A phenylalanine on a target helix marked this site, its aromatic ring flanked by two acidic side chains. The target was a TerB family tellurite resistance protein from Ignavibacteria, and its partner was a 77-residue helical minibinder.

Target sequence: MAFTLLDKSNYLKGLLIIARKDNHLADSEKNILKSIAEKLGFASDFYEETIKNLLGNKHIKDEPIKFSNEKIAASFISDGLKLAFSDKKIHDAEIDWLKTTAVKNSLEEDWFNKELDKIGKESNLSLKSDPTLLSII

Starting binder: NEYDEEINELLADMLWIALAVKQGKRNIKTEQDLIELAEAKKIFKKLEDEFFYYEEQGLVTKSQRKMFKKAMKIANQ

In silico complex, binder last:
Amino acid sequence: MAFTLLDKSNYLKGLLIIARKDNHLADSEKNILKSIAEKLGFASDFYEETIKNLLGNKHIKDEPIKFSNEKIAASFISDGLKLAFSDKKIHDAEIDWLKTTAVKNSLEEDWFNKELDKIGKESNLSLKSDPTLLSII
Amino acid sequence: NEYDEEINELLADMLWIALAVKQGKRNIKTEQDLIELAEAKKIFKKLEDEFFYYEEQGLVTKSQRKMFKKAMKIANQ
């Protein structure tokens, strides 16, 4: 799977949009973000700087993100859902944003609903899973 | 002023593209990597020009100028 430079940047941006909803990163969210950033090739000092500078920035647009490839977008939605469930505090705004982003990337709403149900069940059973990104790199 | 929202959104976009440019500089292995870096730099330049338009009109606050300088520093690292 060929991630472009902008796909990688947008992947991290989208996860930060989801994580910033309460202006605080839980440890579980930090771990997911770190794992994904490292796999995308971000150096750890670079993403720490990125988080520091951007996590409270209310001016970051909440526009849904478009990726260059449907498989990248599906991976992003799955990882976004994992992030949203990671602190056990599910916000409707996060789910709505992810659904809108999935549709913008031509993913079916039925697919999104099935993925939402699957990852929600994994979270309720306290199952830990690797980022979906790892399955498509 | 009435342009604060637009300028702040522009600056947020600049910061994200600056991060993409910095990332692209760290991982140049192929000609495709250079092409993608050049595309990100082109986008950043367009945003920079938009910011200068607002600055020339006296519409930029001190705080906004500080964020612009941060984005420029990141993009040029």

Every structure here was computed, and every effect on binding was judged from the predicted interface rather than measured. At the start, binder helix 1 ran past that phenylalanine, target F46, while helix 2 met the target's N-terminal end. Each design was made from the best one so far, called the reference. Target residues are labelled as such, and all others belong to the binder.

## Design 1: N8H+L37M

N8H+L37M rendered the binder less potent in predicted binding. On helix 1, N8 had hydrogen-bonded to H59 in a target loop, whereas H8 only rested against it. Position 37, on helix 2, grazed target L5 with either side chain. The lost hydrogen bond was thus the likelier cost, even though D13 gained a salt bridge to target K13.

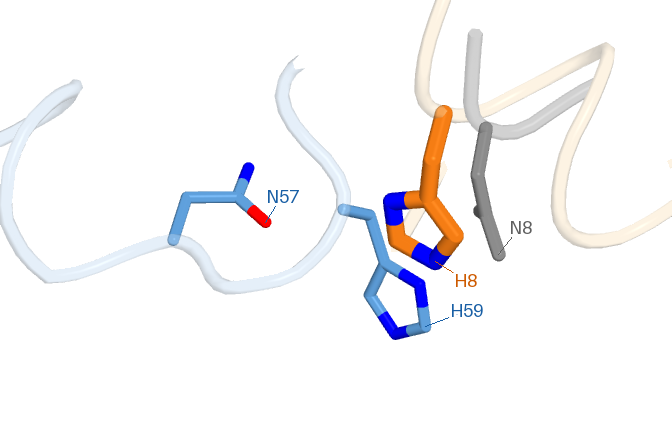
N8H, with the old side chain in gray, the new one in orange, and target N57 and H59 in blue. Throughout, dashed lines are the polar contacts of just the one model drawn; some don't hold up in repeat predictions, and the text doesn't count them.

## Design 2: L15F+Q23D

Built from the starting binder, L15F+Q23D was predicted to be the weaker of the two. On helix 1, L15 had leaned on target L54, but the bulkier F15 found no lasting partner. Q23 had touched target L5 and F42 and hydrogen-bonded to the backbone of target G41. Aspartate, shorter and lacking a side-chain donor, kept only the first of these and paired with target K8. R26 also lost its salt bridge to target D45, and these losses apparently outweighed the gains elsewhere.

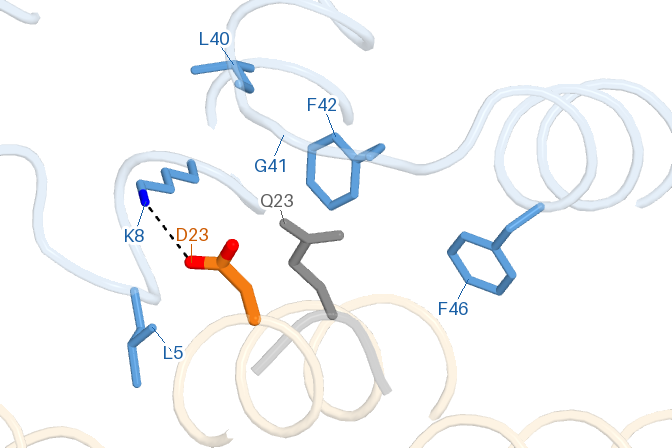
Q23D beside target L5, K8, G41 and F42.

## Design 3: A20M+E36M

The A20M+E36M mutant was expected to bind far less avidly than the reference. A20, on helix 1, had lightly brushed target L5 and S9. E36, on helix 2, had lain against target T4 and hydrogen-bonded to the backbone of target L5. The variant could not be placed reliably, so its contacts were unknown. Methionine may have crowded position 20, or been a poor stand-in for the carboxylate at 36.

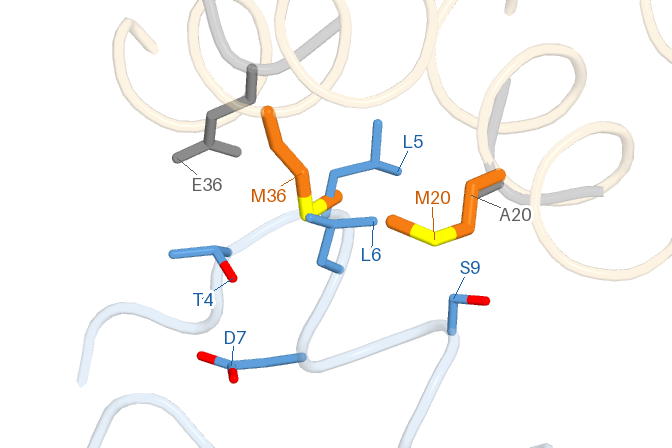
A20M+E36M laid onto the reference pose, near target T4, L5, L6 and S9.

## Design 4: Q23E+N27L

Put simply, Q23E+N27L left the modelled binder sticking about as tightly as before, and the reference stood. E23 traded the hydrogen bond to target G41 for one to the backbone of target A43, and lay against target F42 and F46. That may have offset the loss of the bridge between R26 and target D45. Position 27, in a loop, stayed on the fringe of the interface.

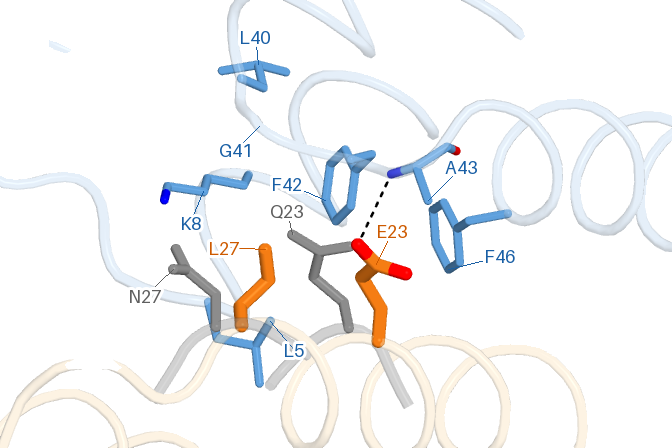
Q23E+N27L with target K8, G41, F42, A43 and F46.

## Design 5: W16I+I17L

Checked in silico, W16I+I17L looked like an upgrade, and it became the reference. In the middle of helix 1, W16 had contacted target K13, L16, L54 and I60. The smaller I16 kept all but target L16, while position 17 remained marginal. D13 switched its salt bridge from target K61 to target K13, and A20 replaced Q23 against target L5. A compact hydrophobic side chain may have let the helix seat better, though neither substitution was tested alone.

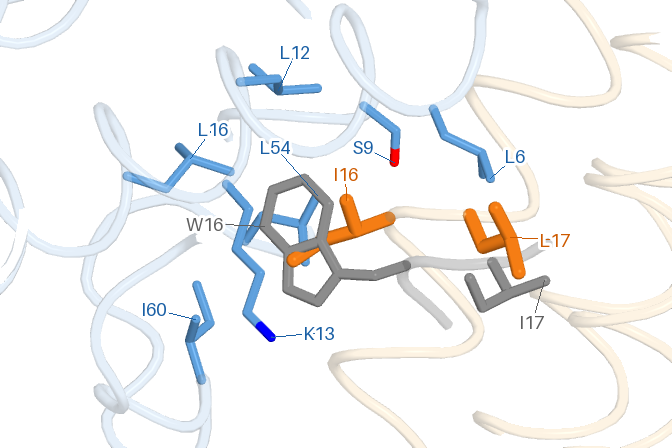
W16I+I17L among target L6, S9, K13, L16, L54 and I60.

## Design 6: L19Y+Q23E

For L19Y+Q23E, the computed change in binding was a decrease. On helix 1, Y19 met target F46 and E49, just as leucine had. E23 still touched target F42 but lost the hydrogen bond to the backbone of target G41. A glutamine amide can donate to a backbone carbonyl, which a carboxylate cannot. Unlike in design 4, no replacement backbone bond appeared, which may explain the decline.

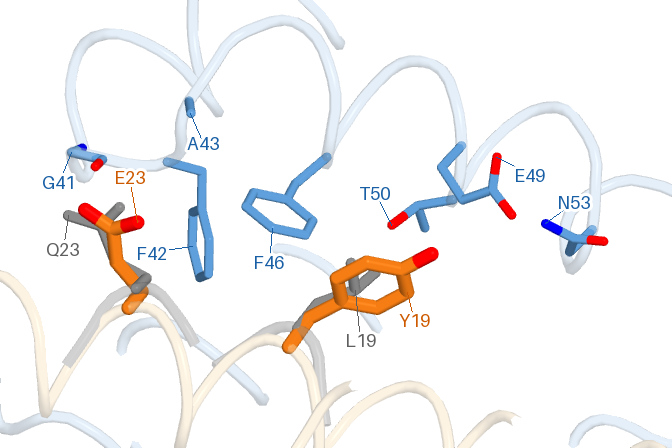
L19Y+Q23E near target G41, F42, F46 and E49.

## Design 7: D13R+Q23E

D13R+Q23E made the binder far less potent in the prediction, leaving no trustworthy model of the complex. D13, on helix 1, had formed a salt bridge with target K13, so arginine would have brought like charges together. That repulsion plausibly compounded the removal of the Q23 amide.

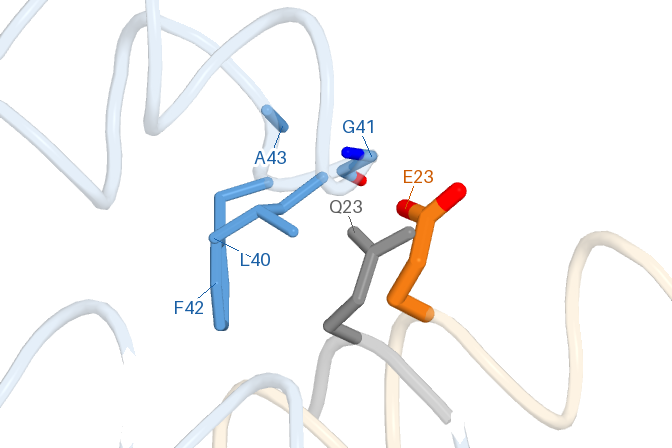
Q23E with target L40, G41, F42 and A43.

## Design 8: A12L+K70H

The A12L+K70H variant came out as a weaker predicted binder than the reference, and its pose shifted. On helix 1, position 12 moved from target I60 to target L54. On helix 3, H70 reached target F46, where lysine had only skimmed target N53. The rearrangement may have cost more than it gained, since E5 and N8 lost contacts with target H59, and L15 left target L54.

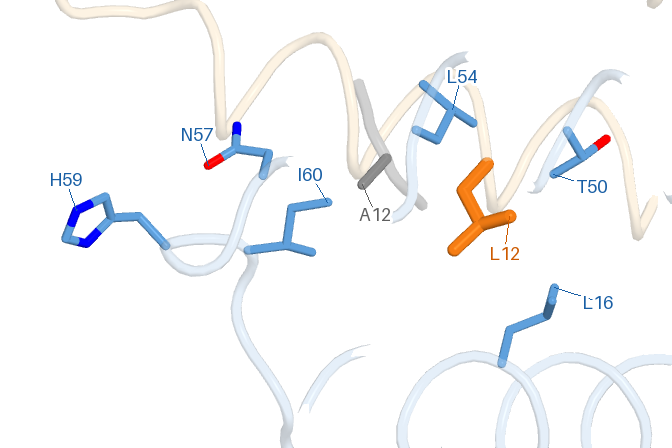
A12L near target L54, H59 and I60.

## Design 9: N8S+Q23K

N8S+Q23K was expected to bind less avidly than the reference. Position 8 exchanged its contact with target H59 for a backbone hydrogen bond with target N57. K23 stayed against target G41 and F42, but lost glutamine's hydrogen bond and placed a positive charge near target K8, a likely source of repulsion.

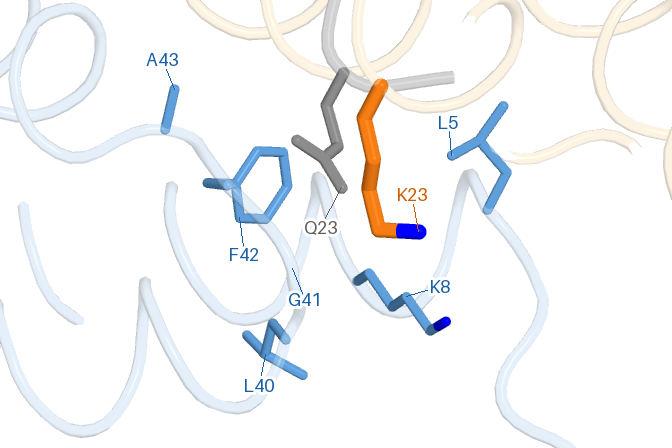
Q23K beside target K8, G41 and F42.

## Design 10: K22R+E36D

In short, K22R+E36D made the modelled binder stick more tightly, and both substitutions were carried forward. On helix 1, R22 lay against target F46 in place of lysine's salt bridge to target D45. D36 preserved the contact with target T4 and the hydrogen bond to the backbone of target L5, and now also nestled against that leucine. Q23 gained a hydrogen bond to target K8, and N8 one to target H59. Arginine's flat guanidinium suits aromatic rings, and the shorter acid may have drawn helix 2 closer, so either could have helped.

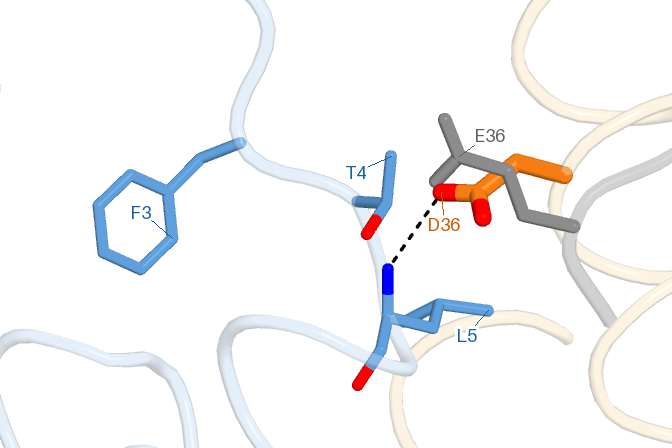
E36D against target F3, T4 and L5.

## Design 11: I16K+R22E

By computation, I16K+R22E looked like a large downgrade. I16 had sat among target S9, K13, L16 and L54. Lysine instead put a charge beside target L12, K13 and L54, probably a poor match for two leucines and another lysine. E22 still touched target F46, but brought an acid toward that ring's acidic neighbours. E5 and N8 also lost their hydrogen bonds to target H59.

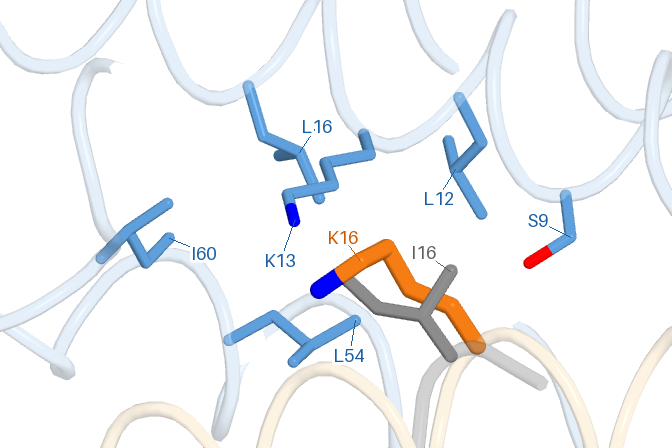
I16K among target S9, L12, K13, L16 and L54.

## Design 12: E5R+I16M

The predicted effect of E5R+I16M was a large decrease in binding. Near the start of helix 1, E5 had hydrogen-bonded to target H59, which R5 scarcely reached. M16 kept target K13 and L54 but lost target S9 and L16, and Q23 lost hydrogen bonds to target K8 and the backbone of target L40. Flexible methionine may have fitted less well than branched isoleucine, although its share of the loss could not be separated.

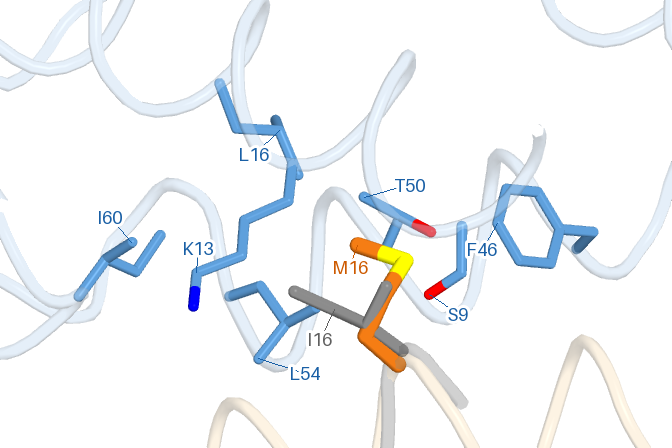
I16M with target S9, K13, L16 and L54.

## Design 13: A12E+L19Y

A12E+L19Y rendered the binder more potent in predicted binding and became the reference. Where A12 had touched target I60, E12 lay along target L54 and formed a salt bridge with target R20. L19 had contacted target F42 and T50, and tyrosine's broad ring added target D45, F46 and E49. R22 paired with target D45 and I16 reached target F46, while N8 let go of target H59.

L19Y had also been part of design 6, which fared worse. Any benefit from tyrosine may therefore have depended on its companions, or been masked there by Q23E.

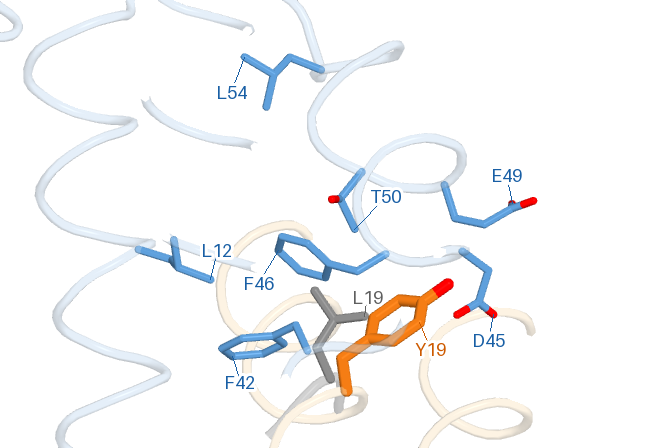
L19Y against target F42, D45, F46, E49 and T50.

## Design 14: E12Y+G24M

Made from this new reference, E12Y+G24M was by far the weaker predicted binder, with no dependable placement on the target. Tyrosine removed the charge that had paired with target R20. Further along helix 1, G24 had sat just within reach of target L5, where methionine may have lacked room.

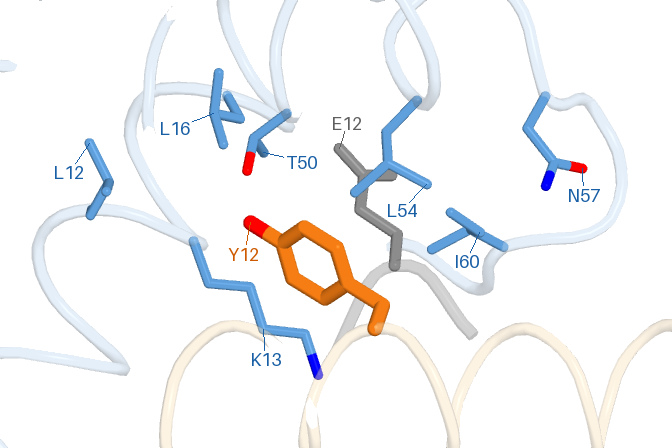
E12Y near target L16, T50, L54 and I60.

## Design 15: A40Q+I43L

The A40Q+I43L mutant was expected to bind much less avidly than the reference. On helix 2, A40 had rested on target L5 and I43 on target L6. The new complex was too uncertain to interpret. A longer, polar glutamine could have disrupted this hydrophobic contact, and leucine's different branching may also have mattered.

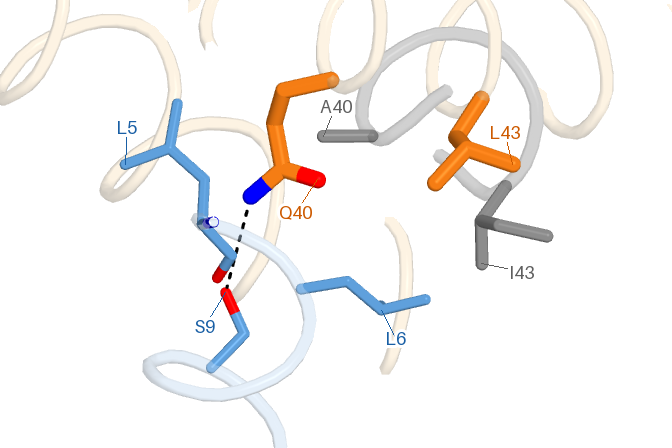
A40Q+I43L beside target L5, L6 and S9.

## Design 16: E5K+L34K

Simply stated, E5K+L34K left the predicted grip about the same, and it was not kept. E5 had by now only glancing contact with the target loop from N57 to H59, so it had no hydrogen bond to lose, and K5 settled against target H59. Position 34, on helix 2, made no lasting target contact in either form.

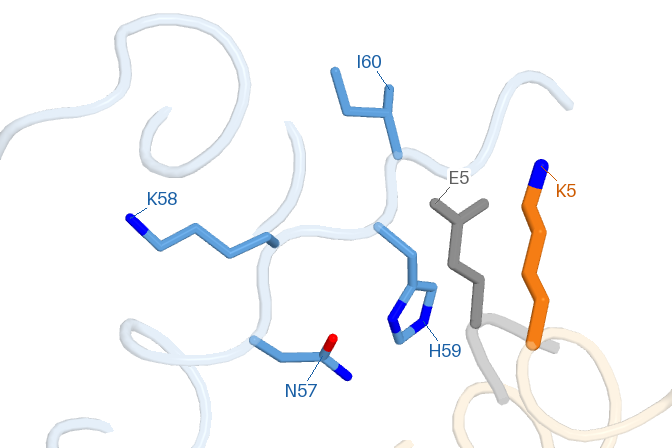
E5K near target N57, K58, H59 and I60.

## Design 17: D13E+E39D

Checked in silico, D13E+E39D looked like a wash, and the reference was retained. E13 reproduced aspartate's packing and salt bridge with target K13, suggesting that charge mattered more than length. On helix 2, either acid at position 39 merely brushed target L6, and A40 gained a contact with that leucine without evident benefit.

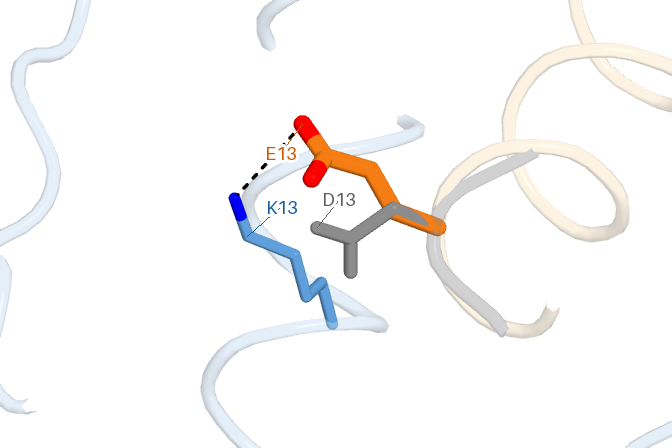
D13E beside target K13.

## What the predictions favored

Design 13 was the best overall and was predicted to bind far better than the start. It carried A12E+W16I+I17L+L19Y+K22R+E36D, and its interface was modelled with confidence.

Final binder: NEYDEEINELLEDMLILAYAVRQGKRNIKTEQDLIDLAEAKKIFKKLEDEFFYYEEQGLVTKSQRKMFKKAMKIANQ

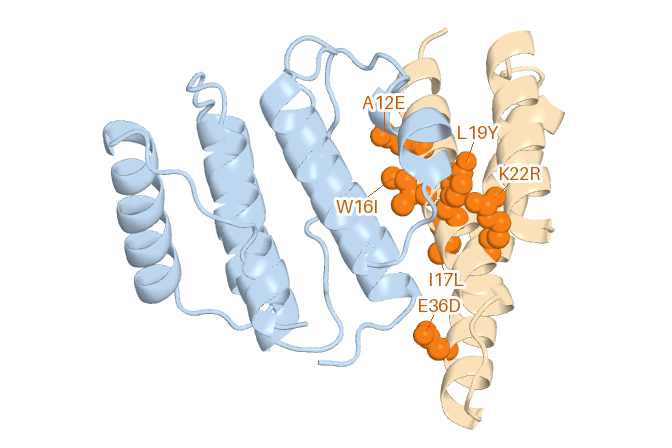
The final complex, with the target in pale blue, the binder in pale orange, and side chains that differ from the start as orange spheres.

Because substitutions came in pairs, preferences at single positions remained inferences. Helix 1 carried most of the interface. At its centre, the predictions favored a compact, branched hydrophobe at 16 and, alongside E12, a tyrosine at 19 spread over the patch around target F46, with L15 against target T50. Complementary charges surrounded this core: acids at 12 and 13 for target R20 and K13, and arginine at 22 for target D45. Glutamine at 23 offered a neutral amide to target K8 and the backbone of target L40 and G41.

On helix 2, the favored arrangement was a short acid at 36 bonded to the backbone of target L5, with nonpolar L37, A40 and I43 covering target L5 and L6. From helix 3, K70 paired with target E49.

The predictions disfavored designs that reversed the charge at 13 or 22, put lysine or methionine at 16, removed the acid at 12 or 36, or enlarged the small residues at 20, 24 or 40. No design with a charged residue at 23 improved predicted binding.